# Residue replacements in a minibinder against MraZ

The target was MraZ, a bacterial transcriptional regulator, here from Acetobacteraceae. The sequence used may represent a single domain of it.

Target sequence: MAAEGNPIGGQFRGTYRNRLDAKKRVSVPASFRTVLAGQGLVLRRSSKHNCIEAWPANLFAHDVPAITPNDFNDDEADDSYYVNYADTVDAVPDGEGRLVMDEGLLRFAGIKDSIAFLGKNQIFELWEPQAADDMIEAARIRMQERAAARRAAIANGGAA

Starting minibinder, 64 residues: MPLWEEVRDLMEEKLAKGSTPEAEQAYERYQNFMQNVEENSGGEIDEEDETMLLVLKRRMERLA

The two are predicted to dock like this:
Amino acid sequence: MAAEGNPIGGQFRGTYRNRLDAKKRVSVPASFRTVLAGQGLVLRRSSKHNCIEAWPANLFAHDVPAITPNDFNDDEADDSYYVNYADTVDAVPDGEGRLVMDEGLLRFAGIKDSIAFLGKNQIFELWEPQAADDMIEAARIRMQERAAARRAAIANGGAA
Amino acid sequence: MPLWEEVRDLMEEKLAKGSTPEAEQAYERYQNFMQNVEENSGGEIDEEDETMLLVLKRRMERLA
Repeated sequence: MAAEGNPIGGQFRGTYRNRLDAKKRVSVPASFRTVLAGQGLVLRRSSKHNCIEAWPANLFAHDVPAITPNDFNDDEADDSYYVNYADTVDAVPDGEGRLVMDEGLLRFAGIKDSIAFLGKNQIFELWEPQAADDMIEAARIRMQERAAARRAAIANGGAA
Repeated sequence: MPLWEEVRDLMEEKLAKGSTPEAEQAYERYQNFMQNVEENSGGEIDEEDETMLLVLKRRMERLA
């Protein structure tokens, strides 16, 4: 049951860049910490991109589908446990709002000395900064192409 | 010639002419992207992948 005064937390929005220090710590953006509201994070390798997914811990527990033996064969269920439990990293920002980053995750994402934090509504992502710029540009181009295709379909659909 | 091969050749040509940290990082991003495509789809390039390849190509072309 959600509290009346704040029934739904905020959203992760925007892009922020922060440097890794010598101990592989990075500040989580203040606005993202506000949305977290004291929750920890579950960090996971993205299945689609060379980036790190950052899930609020309560959301990860709720929204990652439970797998029962009857929904999948044993091999799929077993793989899901490796991917969603064994191959994830719990992370809690310290009192100064910093995360200690796992070396394997950094290597997977190609992150060297700084991290881009990309808000994606209920989760955020950690990227190598230029790769993040490239992804945003590609997404923008694809959205422009979809809009152009929609305009063309509307112009031709009136003839049909 | 496939777009990924064209982009690889451009990247390698740029690096052969004069490697800078920026060009090396751009090539590493291309390599990471292609490795991700190999791991996730066995090397099949879809429409989203082609758009990313064009972005990577343009970034490399704009380097000195």

The site included a helical stretch of the target from Gln130 to Arg146, with Glu128 just before it. Beside this lay the loop from Ser47 to Asn50 and the segment from Arg107 to Lys112. The binder faced these with its second and third helices.

All structures and outcomes described here were computed, and none was tested experimentally. Each variant carried one replacement and was compared with the baseline, the best design up to that point.

## Phenylalanine in place of Leu56

Phenylalanine in place of Leu56, on the binder's third helix, made no appreciable difference to the prediction. Leucine had only grazed the target's Asp134, and the larger ring did the same. The starting design remained the baseline.

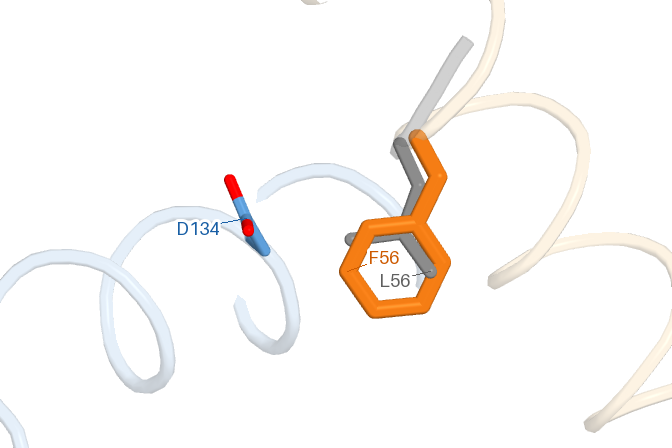
Phenylalanine in place of binder Leu56 near target Asp134, with the old side chain gray, the new one orange and target residues blue. These views use one predicted model apiece and draw its polar contacts as dashes; the text follows the consensus of the predictions, so the two can differ.

## Leucine in place of Arg59

The variant with leucine in place of Arg59 came out behind in the prediction and was dropped. From the third helix, arginine had packed against the target's Gln130 and Asp134 and formed salt bridges with Asp134 and Glu137. The variant could not be placed reliably on the target, probably because leucine offered these carboxylates no charge to pair with.

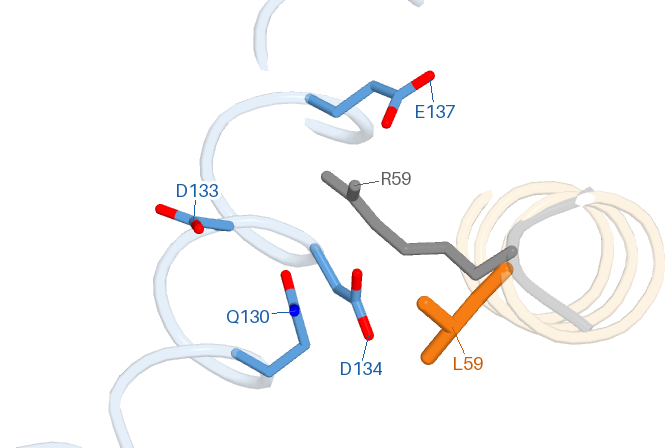
Leucine in place of binder Arg59, overlaid on the earlier design's pose, with target Gln130, Asp133, Asp134 and Glu137.

## Aspartate in place of Thr51

Aspartate in place of Thr51, also on the third helix, was predicted to be damaging and was not kept. Threonine had rested against the target's Ala138, Ile141 and Arg142, whereas the variant's binding mode was uncertain. A short carboxylate is costly to bury against nonpolar groups, and the target's nearby Glu145 may also have repelled it.

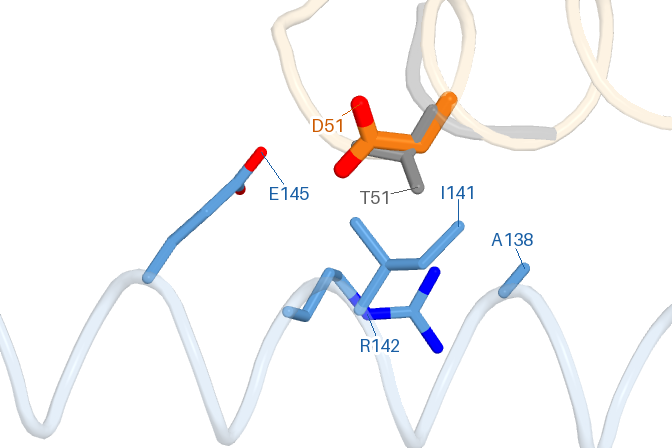
Aspartate in place of binder Thr51, with target Ala138, Ile141, Arg142 and Glu145.

## Glutamine in place of Leu56

With glutamine in place of Leu56, the modelled interface improved greatly, and this variant became the baseline. Like leucine, glutamine only brushed the target's Asp134, so the contacts did not explain the gain. A polar amide might suit the edge of an acidic patch better than either leucine or phenylalanine.

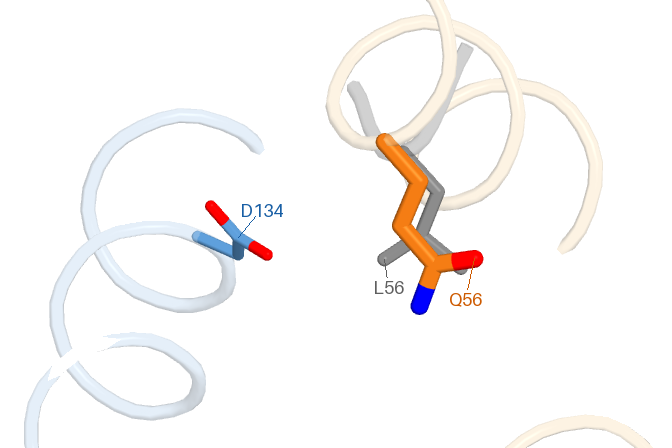
Glutamine in place of binder Leu56, beside target Asp134.

## Glycine in place of Gln25

Glycine in place of Gln25, on the second helix, was predicted to be tolerated, without advantage. Neither residue made a persistent contact with the target, so removing the side chain apparently cost little in this background. The baseline kept Gln25.

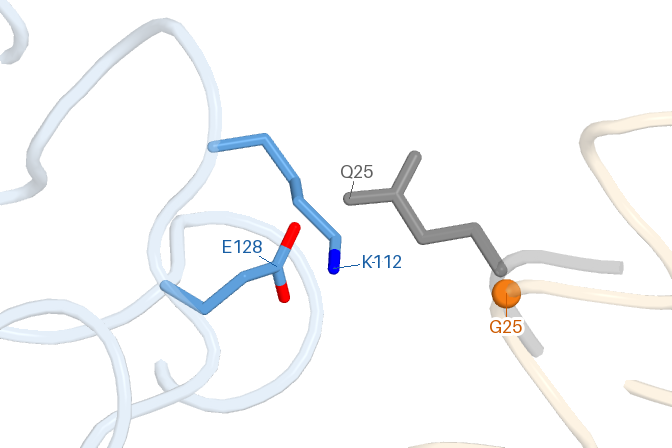
Glycine in place of binder Gln25, with target Lys112 and Glu128.

## Tyrosine in place of Val55

The predicted effect of tyrosine in place of Val55 was strongly negative, and valine stayed. It had packed from the third helix against the target's Asp134, Glu137 and Ala138. No dependable pose emerged with tyrosine, which suggested that the helices met too closely here to admit an aromatic ring.

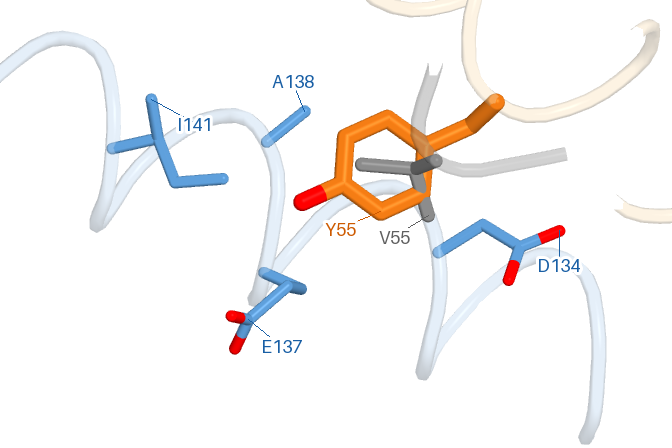
Tyrosine in place of binder Val55, with target Asp134, Glu137, Ala138 and Ile141.

## Tyrosine in place of Arg29

Tyrosine in place of Arg29, on the second helix, was far inferior by the score and was discarded. Arginine had formed a salt bridge with the target's Glu128 and lain against Gln130 and Ala131. The variant's position on the target was unresolved. Both charge and shape had changed, and a broad, rigid ring may have fitted poorly where a flexible chain had run.

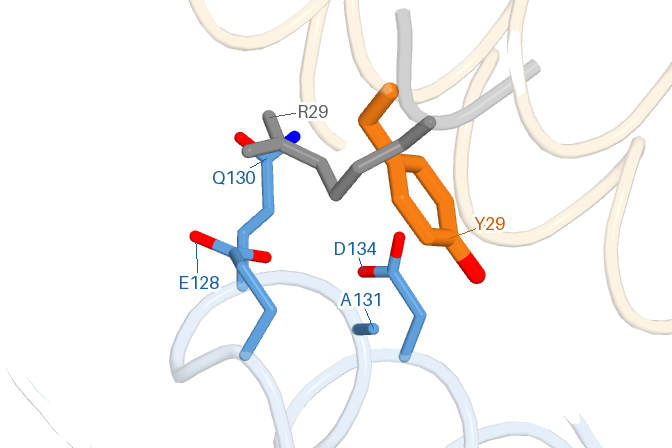
Tyrosine in place of binder Arg29, with target Glu128, Gln130, Ala131 and Asp134.

## Leucine in place of Met52

Leucine in place of Met52, on the third helix, came out level with the baseline in the prediction. It preserved methionine's packing against the target's Asp134 and Met135 and also reached Ala138. The two similarly sized hydrophobic residues seemed to serve equally well, and methionine was retained.

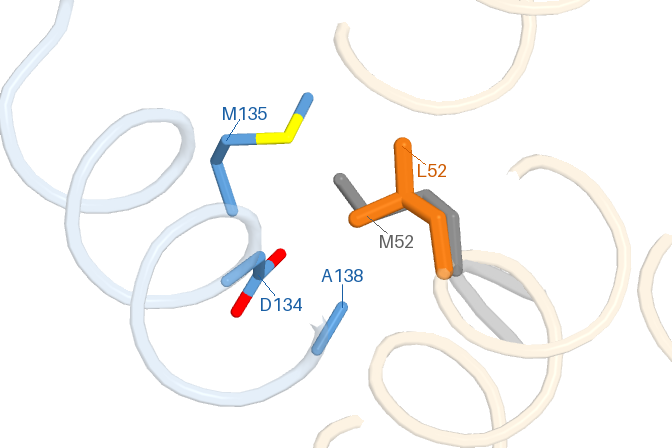
Leucine in place of binder Met52, with target Asp134, Met135 and Ala138.

## Tyrosine in place of Thr51

Tyrosine in place of Thr51 left the score essentially unchanged and was not adopted. The ring kept threonine's contacts with the target's Ala138, Ile141 and Arg142, and added packing and a hydrogen bond to Glu145. Elsewhere, the binder's Glu47 packed against Arg142 and its Glu48 formed a salt bridge with that arginine. There appeared to be room for a large neutral residue, but the extra contacts brought no predicted benefit.

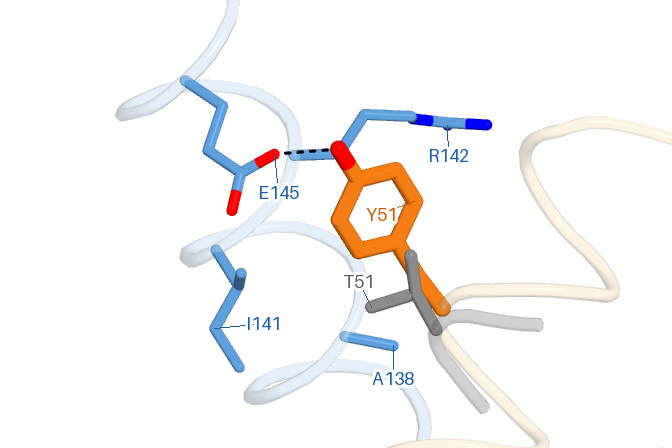
Tyrosine in place of binder Thr51, with target Ala138, Ile141, Arg142 and Glu145.

## Aspartate in place of Asn36

The modelled interface deteriorated sharply with aspartate in place of Asn36, so asparagine stayed. In the starting design, this second-helix residue had hydrogen-bonded to the backbone of the target's Lys48 and packed against Asn50. The variant had no trustworthy pose. Aspartate has nearly the same shape but cannot ordinarily donate a hydrogen bond, so it may have set a negative charge against a backbone carbonyl.

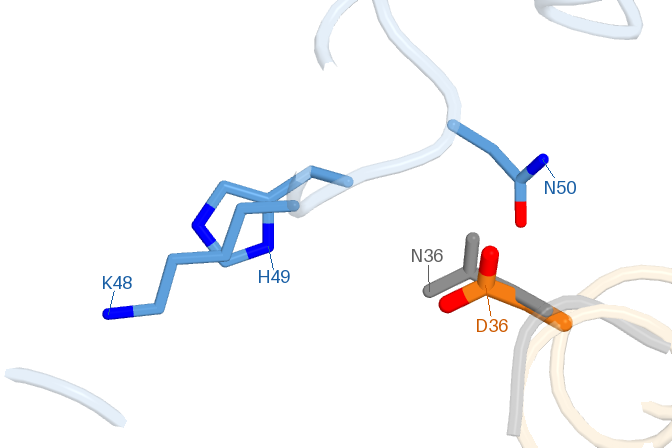
Aspartate in place of binder Asn36, with target Lys48, His49 and Asn50.

## Threonine in place of Asn32

Threonine in place of Asn32, on the second helix, fell behind in the prediction and was set aside. Asparagine had lightly touched the target's Asn50 and Gly110, while threonine packed against Asn50 alone. That closer contact did not help, perhaps because a side chain branched at the beta carbon has less reach and sits less comfortably in a helix.

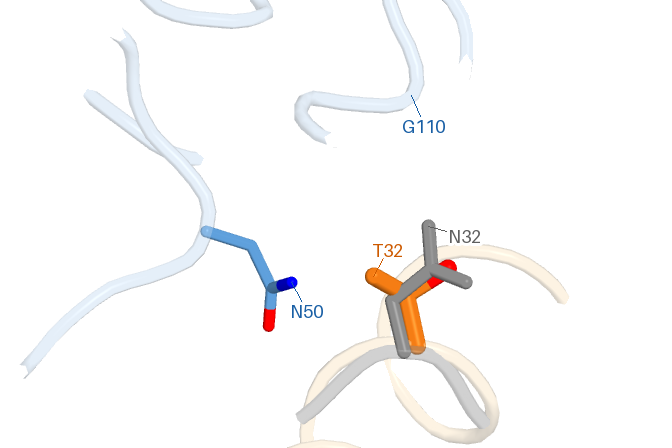
Threonine in place of binder Asn32, with target Asn50 and Gly110.

## Lysine in place of Arg59

With lysine in place of Arg59, the modelled interface neither improved nor deteriorated appreciably. Lysine reproduced arginine's packing on the target's Asp134 and its salt bridges with Asp134 and Glu137. Taken with the leucine variant, this pointed to a need for positive charge on a long side chain. The baseline kept arginine.

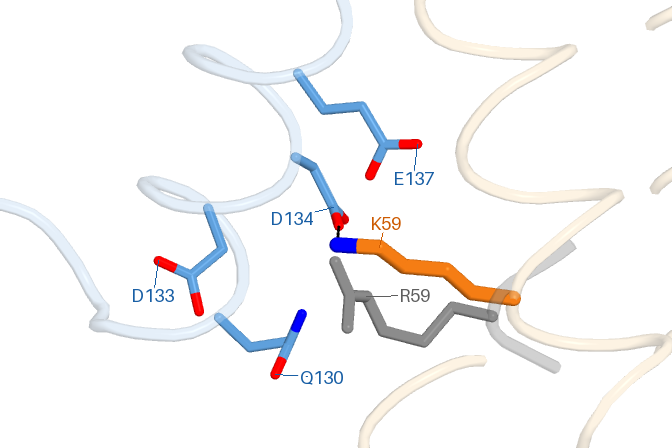
Lysine in place of binder Arg59, with target Gln130, Asp133, Asp134 and Glu137.

## Glutamine in place of Phe33

Glutamine in place of Phe33, on the second helix, was predicted to be highly damaging and was rejected. Both residues made only glancing contact with the target's Asn50, and the binder's Asn36 even gained a hydrogen bond to it. These contacts did not account for the loss. The ring may have supported the packing of the binder's own helices.

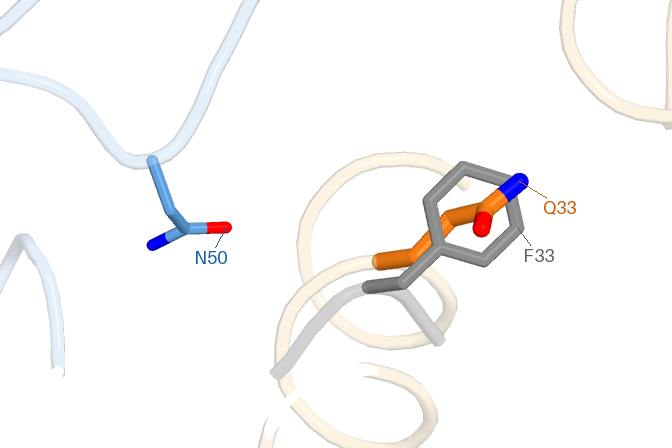
Glutamine in place of binder Phe33, beside target Asn50.

## Leucine in place of Asn32

Leucine in place of Asn32 came out ahead in the prediction and joined Gln56 in the baseline. It retained asparagine's light contacts with the target's Asn50 and Gly110 and also skimmed Phe108 and Ala109. Leucine favors helices more than asparagine or threonine does, and that, with a little more nonpolar contact, may explain the gain.

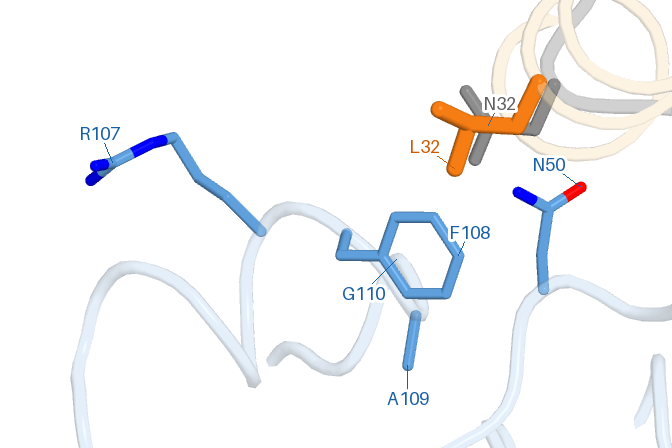
Leucine in place of binder Asn32, with target Asn50, Arg107, Phe108, Ala109 and Gly110.

## Leucine in place of Met52, revisited

Tried on the new baseline, leucine in place of Met52 again had a neutral predicted effect. As before, it added the target's Ala138 to methionine's contacts with Asp134 and Met135, and it was not carried forward.

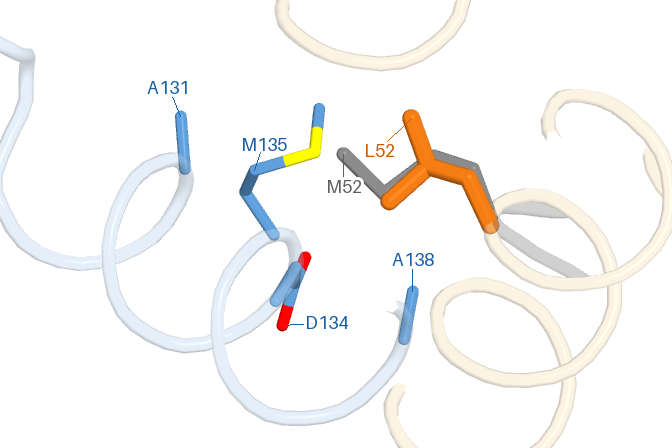
Leucine in place of binder Met52, with target Ala131, Asp134, Met135 and Ala138.

## Methionine in place of Arg29

Methionine in place of Arg29 was far superior by the score and entered the baseline. The salt bridge with the target's Glu128 and the packing on Gln130 disappeared, and methionine lay against Gly110, Glu128 and Ala131. The charge was therefore dispensable, and a slender, flexible, nonpolar chain probably fitted this surface better than arginine or tyrosine.

Contacts also shifted along the second helix. The binder's Glu22 gained a backbone hydrogen bond with the target's Gln130, and its Gln25 now packed on Glu128 and hydrogen-bonded to the backbone of Gly110. The binder's Asn36 lost its packing on the target's Asn50, and its Asn40 lost a hydrogen bond to the backbone of Lys48. On the third helix, a potentially repulsive approach between binder Glu47 and target Glu145 vanished. Any of these shifts could have affected the outcome.

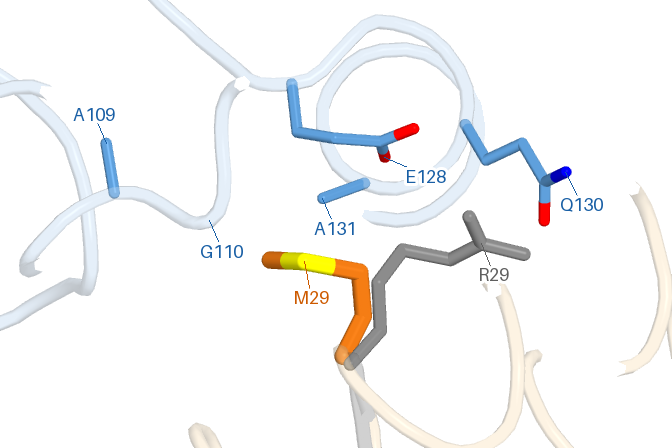
Methionine in place of binder Arg29, with target Ala109, Gly110, Glu128, Gln130 and Ala131.

## Asparagine in place of Arg59

The prediction put asparagine in place of Arg59 far behind, and arginine stayed. It had packed on the target's Gln130 and Asp134 and formed a salt bridge with Asp134, whereas asparagine made only a hydrogen bond to Asp134. The binder also lost its contacts from Glu22 to Gln130 and from Met29 to Ala131. A short neutral amide apparently could not stand in for a long basic side chain.

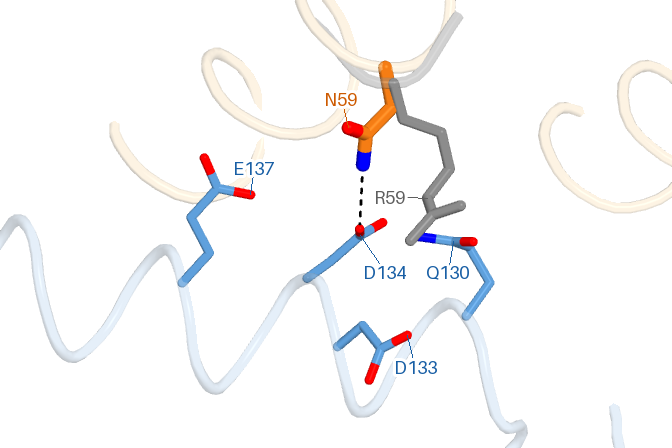
Asparagine in place of binder Arg59, with target Gln130, Asp133, Asp134 and Glu137.

## The final design

The best design carried methionine in place of Arg29, leucine in place of Asn32 and glutamine in place of Leu56. It came out far ahead of the starting design, with a confidently predicted interface.

Final sequence: MPLWEEVRDLMEEKLAKGSTPEAEQAYEMYQLFMQNVEENSGGEIDEEDETMLLVQKRRMERLA

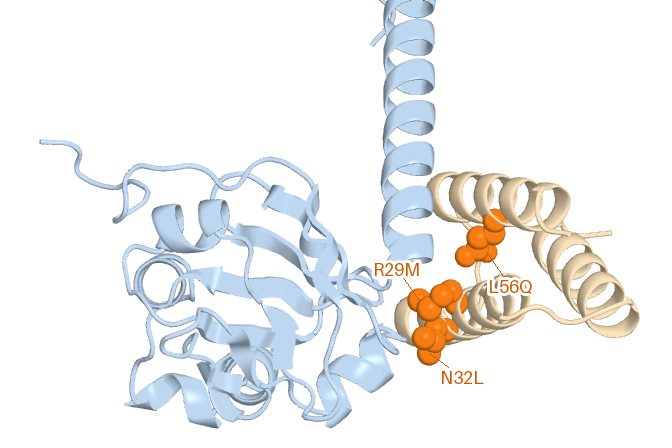
The whole final complex, with the target pale blue, the binder pale orange and the side chains that differ from the start as orange spheres.

## What this target wants from a binder

On the binder's third helix, the predictions favored a compact residue such as valine at 55 and a long basic residue, arginine or lysine, at 59, facing the target's Asp134. They accepted methionine or leucine at 52 and threonine or tyrosine at 51, and preferred glutamine at 56 for reasons the contacts left open. Binder Arg58 paired with target Glu137, and binder Glu48 with target Lys48 and Arg146, although neither position was varied.

On the second helix, they favored flexible, nonpolar methionine at 29, leucine at 32, phenylalanine at 33 and asparagine at 36, whose amide bonded to the backbone of the target's Lys48. The binder's Glu22 and Gln25 added hydrogen bonds in the final model, so the earlier tolerance of glycine at 25 may no longer hold. Its Glu28, never varied, paired with the target's Lys112.

The predictions argued against tyrosine at 29 or 55, aspartate at 36 or 51, threonine at 32, glutamine at 33, and the shorter, uncharged leucine or asparagine at 59.